Student: The target is an iron-containing alcohol dehydrogenase from Duncaniella: MLSYTPHGLSNAILLPSVMKFNRSANLRKYAEVTIACGAPVGKDDNETAQNGVDFICELSKTVGIPQKLSDLNIPQNAVDGMAKAAMEVQRLLKNNPREVTEQDARDIYNSLY

The starting minibinder is: MSIEDALDKLLDAVRQYAADNGGSKERALRAEDAVIDLLLDDAPFFGDDVPRFLRRRRRRRRR

Computed backbone of the complex, before any changes:
Amino acid sequence: MLSYTPHGLSNAILLPSVMKFNRSANLRKYAEVTIACGAPVGKDDNETAQNGVDFICELSKTVGIPQKLSDLNIPQNAVDGMAKAAMEVQRLLKNNPREVTEQDARDIYNSLY
Amino acid sequence: MSIEDALDKLLDAVRQYAADNGGSKERALRAEDAVIDLLLDDAPFFGDDVPRFLRRRRRRRRR
Repeated sequence: MLSYTPHGLSNAILLPSVMKFNRSANLRKYAEVTIACGAPVGKDDNETAQNGVDFICELSKTVGIPQKLSDLNIPQNAVDGMAKAAMEVQRLLKNNPREVTEQDARDIYNSLY
Repeated sequence: MSIEDALDKLLDAVRQYAADNGGSKERALRAEDAVIDLLLDDAPFFGDDVPRFLRRRRRRRRR
């Protein structure tokens, strides 16, 4: 049973989705990743940050990180419990660059089915 | 694959890509540090285990 542990957001499969969610709240740091890694620099911080998200997403696939939660044998009906568990660690979510609602967490998880 | 294994592979790939494109160990280390700093900002999504792992990995590099 997975429901008592808040590991739903602690899975590497979530990296691309979390980066996409937080990109607009931290454009400068995402752009810095692009520049430091030698990925393409865009015309402004917004484009450069998006290129960094795309770069990390592509590397994630290349190194074999699973792309779907169903590949980890996590049924989609577990999403509501995982989203609720994620919200129970409020002190950690307050430090996220962007506000996270339970619906945001559900949307992130559902995007991986 | 555990999240620690996945992060090791991702960060190794970041270092390798930067080394191949920049040609220096310093460039590769800066690229890795930039990604680690970003992941530490995103850490609330990943729980306490990810920040601990990332800081431990960075400490292992120090010589």

Tutor: All structures and binding effects here are computed, and none is measured.

Student: The first trial puts leucine in place of the binder's Tyr17 and isoleucine in place of Arg27. I need a binder at least as good as the start. Does this clear that bar?

Tutor: No, it is predicted to fall short. In helix 1, Tyr17 lies against the target's Cys37 and Phe55, while the shorter leucine reaches only Phe55. In helix 2, position 27 loses its faint contact. The missing ring may matter, but the two effects cannot be separated.

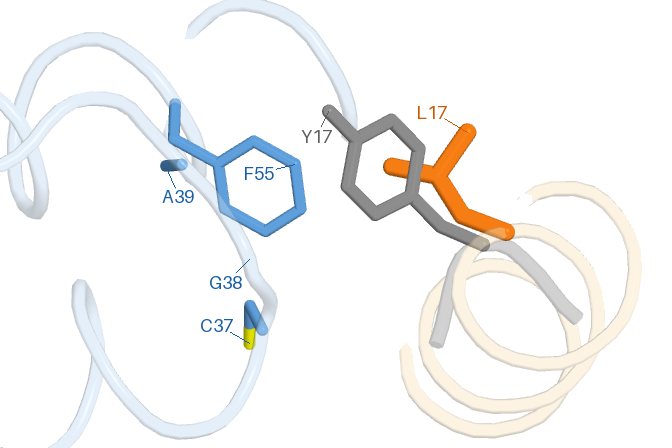
Leucine in place of Tyr17 near target Cys37 and Phe55, with the old side chain gray, the new orange and the target's residues blue. Only one of the repeated predictions is pictured each time, with dashes for its possible hydrogen bonds; the discussion ignores those that don't recur across predictions.

Student: Does alanine in place of Lys9 strengthen binding?

Tutor: No, predicted binding stays about the same, so the start remains the incumbent. Either residue touches the target's Val63 from helix 1, suggesting that lysine's length and charge add little.

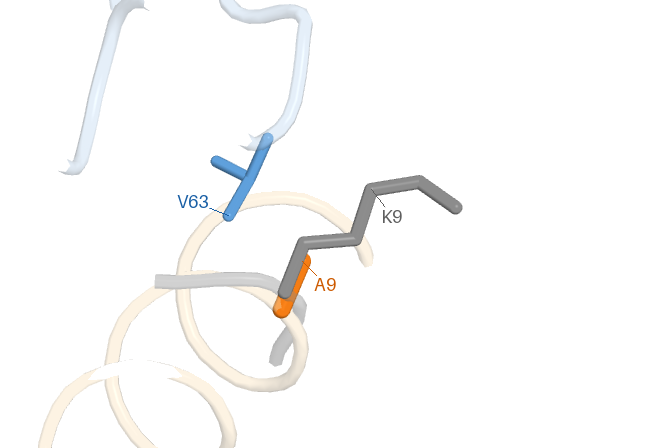
Alanine in place of Lys9, beside target Val63.

Student: True or false: isoleucine in place of Ala34 changes binding very little.

Tutor: True, as modelled. This helix 2 position keeps the target's Val33 and adds Glu32, and binder Asp48 gains a salt bridge to target Arg91. There seems to be room for bulk, but no reward.

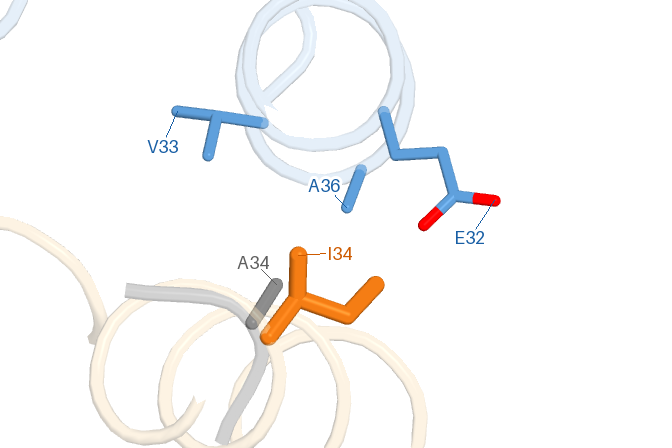
Isoleucine in place of Ala34, near target Glu32 and Val33.

Student: With glycine in place of Pro44, would the binder lose grip?

Tutor: No, its predicted grip tightens, making this the incumbent. Proline in helix 2 rests against the target's Leu92, Leu93, Asn95 and Asn96. Glycine only grazes that region, but binder Phe45 now meets Leu92, and the Asp48 salt bridge appears again. Removing the rigid ring may let neighbouring residues settle better.

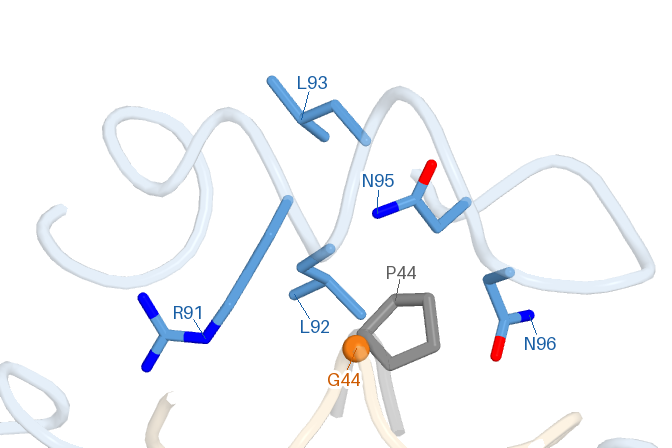
Glycine in place of Pro44, near target Leu92, Leu93 and Asn96.

Student: Is binding lower or higher with phenylalanine in place of Arg27 and isoleucine in place of Val35?

Tutor: Lower, by prediction. Phe27 reaches the target's Cys37 and Gly38, and Ile35 in helix 2 adds Val33 and Cys37 to its Ile56 contact. However, binder Tyr17 loses Cys37, and binder Asp41 loses its hydrogen bond to target Asn26. The larger side chains may be competing with Tyr17 for space.

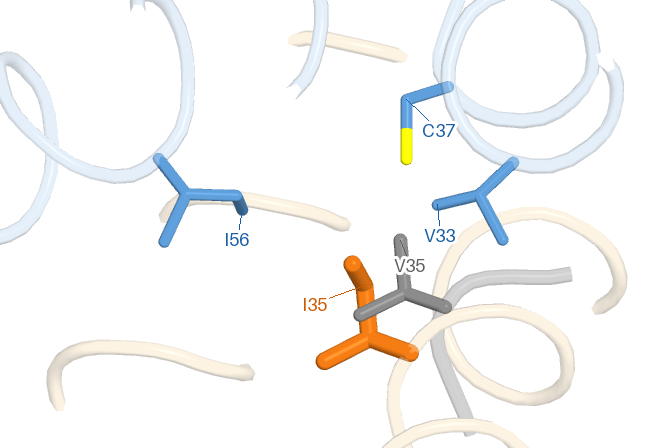
Isoleucine in place of Val35, among target Val33, Cys37 and Ile56.

Student: How does valine in place of Met1, with lysine in place of Leu38, compare with the incumbent?

Tutor: Its predicted affinity falls far short. Position 1, at the binder's tip, loses only a glancing contact. Leu38 in helix 2 sits against the target's Lys29, Tyr30 and Val33; lysine gives up Val33 and meets Asn26, whose bond to binder Asp41 disappears. A positive charge on this largely nonpolar patch, beside Lys29, is the likelier culprit, though it is not tested alone.

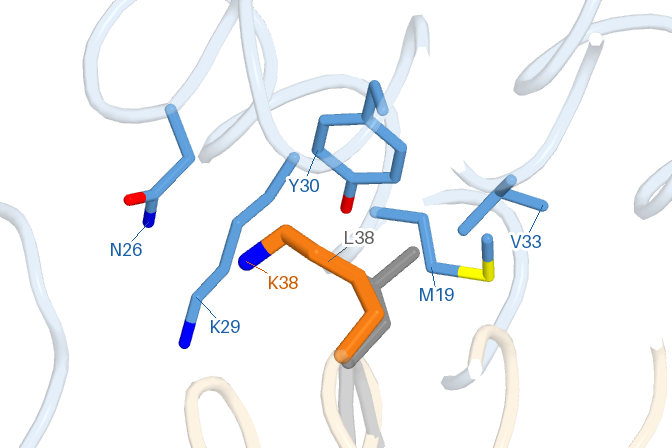
Lysine in place of Leu38, near target Asn26, Lys29, Tyr30 and Val33.

Student: Is glutamine in place of Asp42 at least as good as the incumbent?

Tutor: Yes, the prediction is a match, and the incumbent stays. Both residues touch the target's Val18 and hydrogen-bond to Asn22 and Tyr30, so this helix 2 position apparently needs no charge. The binder's Asp41 hydrogen bond and Asp48 salt bridge vanish without evident net cost.

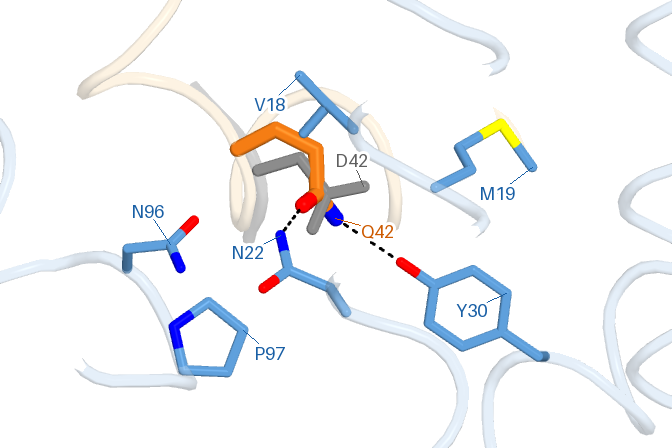
Glutamine in place of Asp42, near target Val18, Asn22 and Tyr30.

Student: Do valine in place of Arg30 and isoleucine in place of Ala31 strengthen binding?

Tutor: No, computed binding gets weaker. Both sit in helix 2. Position 30 stops brushing the target's Ala36, Ile31 touches Ala36 and Cys37 just as alanine does, and binder Ala34 loses target Val33. The added bulk at 31 may nudge the helix away, though either substitution could be responsible.

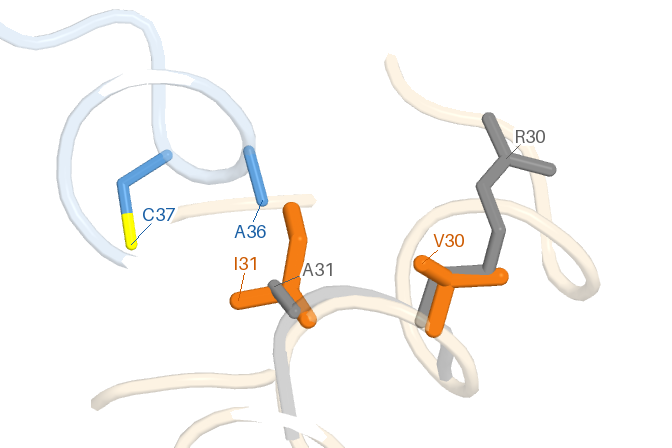
Isoleucine in place of Ala31 and valine in place of Arg30, near target Ala36 and Cys37.

Student: True or false: valine in place of Ala18, with asparagine in place of Asp42, makes little difference.

Tutor: True, in the predictions. Valine in helix 1 firms up a faint contact with the target's Cys37. Asn42 keeps the hydrogen bond to target Asn22 but not Tyr30, and binder Phe45 leaves target Leu92. Gains and losses may cancel.

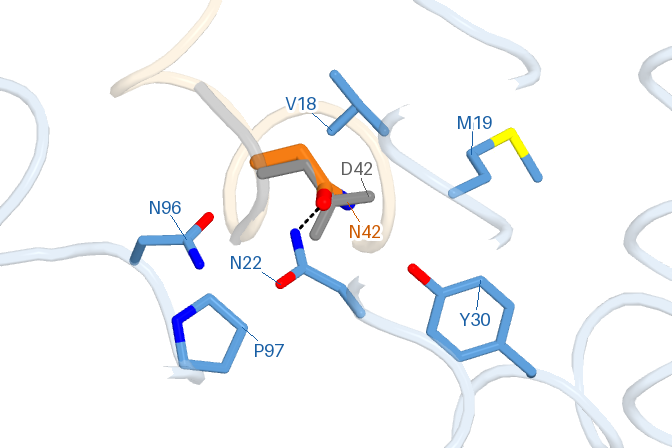
Asparagine in place of Asp42, near target Asn22 and Tyr30.

Student: Would isoleucine in place of Leu10, again with valine in place of Ala18, loosen the grip?

Tutor: No, the modelled grip tightens, and both substitutions join the incumbent. In helix 1, position 10 trades the target's Ile56 and Leu59 for Ile65. Binder Val18 meets target Cys37, and binder Phe46 gains a backbone hydrogen bond to target Ser10. The branched side chains may seat the helix better, but neither is tested alone.

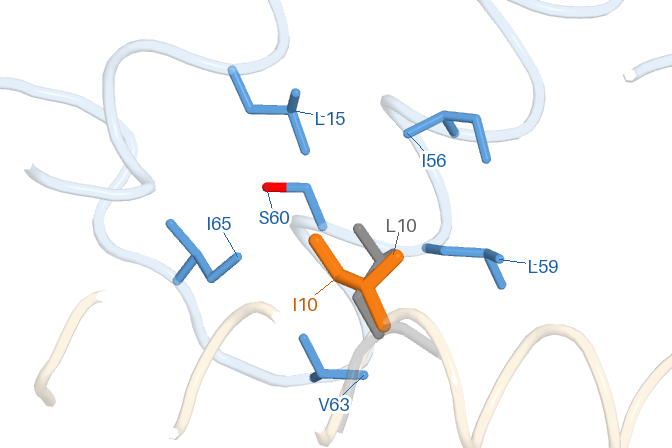
Isoleucine in place of Leu10, near target Ile56, Leu59 and Ile65.

Student: Is binding lower or higher with tyrosine in place of the binder's Val18?

Tutor: Much lower, as computed. Tyrosine keeps the target's Cys37 and hydrogen-bonds to the backbone of Ala36, but binder Phe46 loses its bond to target Ser10. A site that accepts alanine and valine probably cannot fit the ring without shifting the binder.

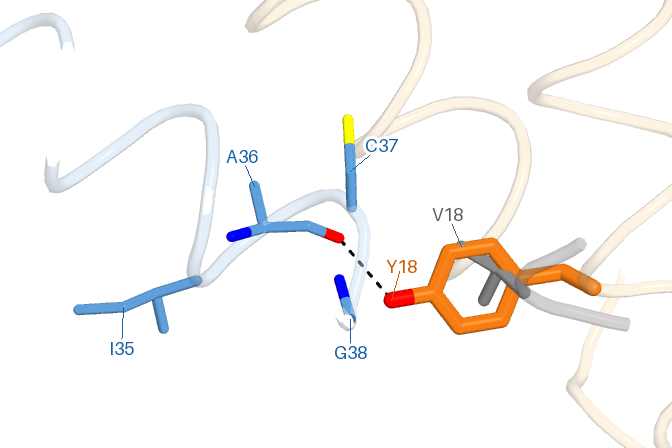
Tyrosine in place of binder Val18, near target Ala36 and Cys37.

Student: How does glutamine in place of Asp42, with leucine in place of Phe46, compare?

Tutor: It outperforms the incumbent in predicted affinity and replaces it. Gln42 keeps the hydrogen bonds to the target's Asn22 and Tyr30 while reaching Leu15 and Met19. Nearby in helix 2, Leu46 retains only target Leu15, giving up Ser10, Leu14 and Val18. Glutamine alone was neutral on an earlier incumbent, so the smaller leucine may help by making room for it.

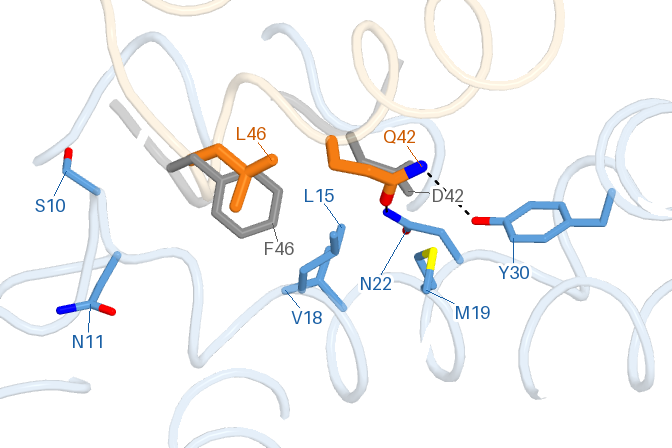
Glutamine in place of Asp42 and leucine in place of Phe46, near target Leu15, Met19, Asn22 and Tyr30.

Student: Does serine in place of Asp37, with phenylalanine in place of Leu39, at least equal the incumbent?

Tutor: Yes, it is expected to match it, so neither is kept. In helix 2, serine turns a faint contact with the target's Lys29 into hydrogen bonding, and Phe39 adds target Ile56 to Leu15. Binder Asp41 loses its packing against Lys29, perhaps offsetting these gains.

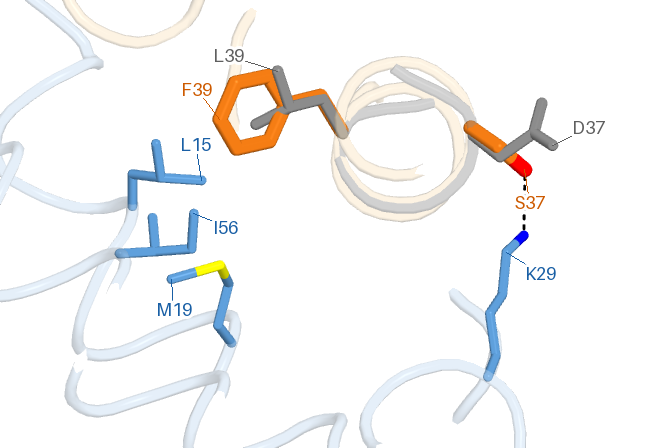
Phenylalanine in place of Leu39 and serine in place of Asp37, near target Leu15, Lys29 and Ile56.

Student: Does glutamine in place of Ala28 strengthen binding?

Tutor: No, modelled binding hardly moves. Neither residue makes lasting contact with the target from this part of helix 2.

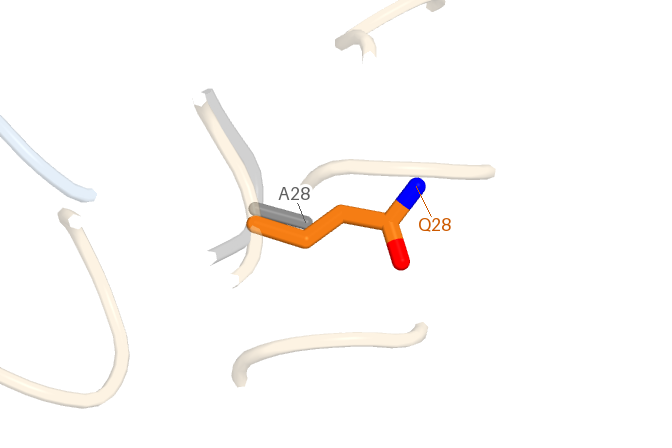
Glutamine in place of Ala28, with no target residue close enough to draw.

Student: True or false: tyrosine in place of Leu38, with leucine in place of Gly44, changes little.

Tutor: False; predicted binding deteriorates. Tyr38 trades the target's Lys29 for Met19. Leu44 reaches target Leu9, Val18, Leu93, Asn96 and Val100, yet binder Gln42 loses its hydrogen bond to target Tyr30, which binder Asp41 takes up. Bulk at either position may displace helix 2, outweighing the extra packing.

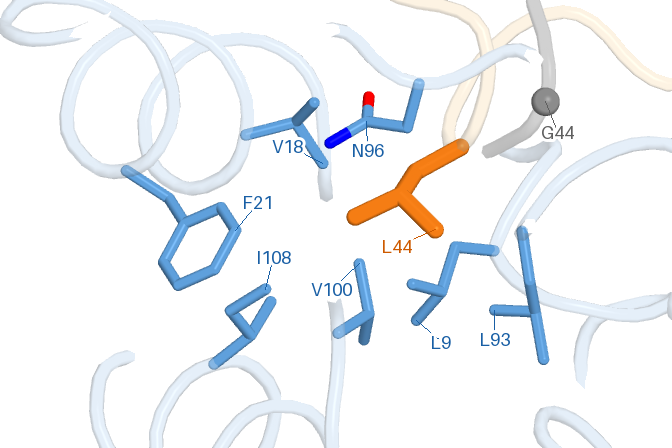
Leucine in place of Gly44, among target Leu9, Leu93, Asn96 and Val100.

Student: Would glutamate in place of Asp48 loosen the grip?

Tutor: Yes, that is the prediction. In the incumbent, this loop aspartate has no persistent target contact. Glutamate reaches the target's Leu92, while binder Phe45 loses target Asn96. A carboxylate is a poor partner for leucine, and the longer chain may disturb Phe45.

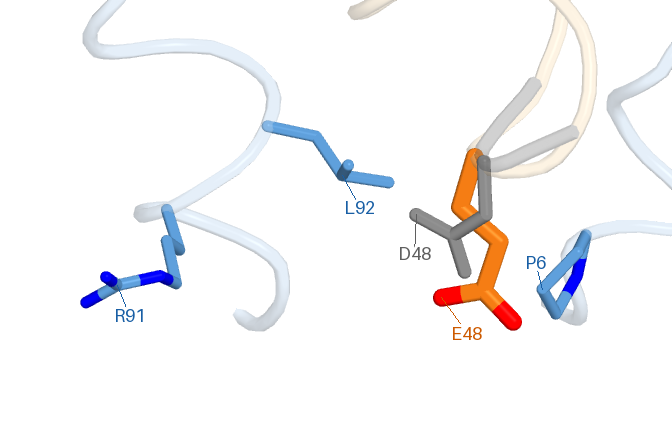
Glutamate in place of Asp48, near target Arg91 and Leu92.

Student: Is binding lower or higher with glutamate in place of Gln42?

Tutor: Lower, as modelled. The hydrogen bonds to the target's Asn22 and Tyr30 survive, but contact with Leu15 and Met19 is lost. Aspartate matched glutamine earlier, so charge alone is an incomplete explanation; with Leu46 present, a neutral amide may better suit those nonpolar neighbours.

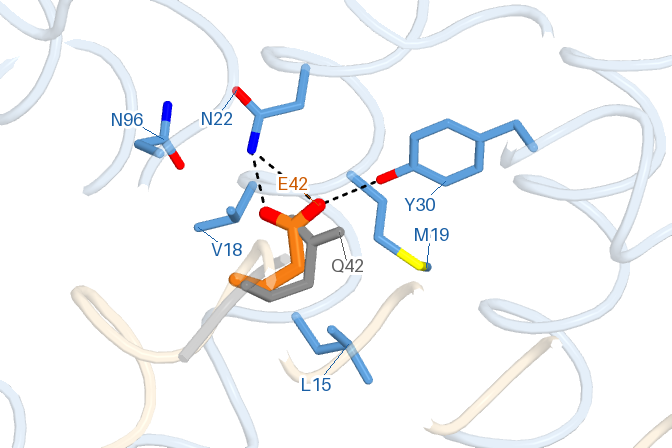
Glutamate in place of Gln42, near target Leu15, Met19, Asn22 and Tyr30.

Student: Which design is best overall?

Tutor: The incumbent carrying Ile10, Val18, Gln42, Gly44 and Leu46, which is predicted to bind far better than the start, with a confidently modelled interface: MSIEDALDKILDAVRQYVADNGGSKERALRAEDAVIDLLLDQAGFLGDDVPRFLRRRRRRRRR

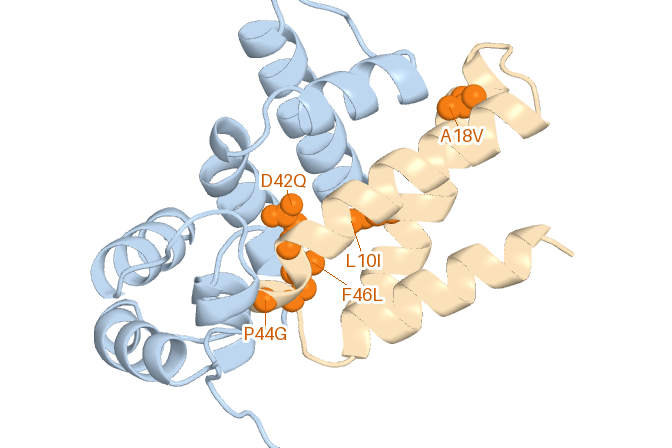
The final complex, with the target pale blue, the binder pale orange and side chains that differ from the start as orange spheres.

Student: What does this target want from a binder?

Tutor: The predictions favor two helices presenting mostly nonpolar side chains of modest size. On helix 1, they favor Ile10 against target Ser60 and Ile65, Tyr17 against Cys37 and Phe55, and a small valine at 18, also against Cys37.

On helix 2, they favor Leu38 against target Lys29, Tyr30 and Val33, and a neutral Gln42 hydrogen-bonding to Asn22 and Tyr30, paired with Leu46 against Leu15. Glycine suits position 44. Binder Asp41, salt-bridged to target Lys29, and Phe45, nestled among target Leu9, Val18, Val100 and Ile108, also carry the interface, though neither is varied. Binder positions 9, 28 and 34 appear tolerant.

The predictions disfavor tyrosine at 18 and glutamate at 42 or 48. On evidence from paired substitutions only, they also disfavor lysine at 38 and extra bulk at 31, 35, 38 or 44. Added contacts often bring no predicted gain, especially when existing ones are displaced.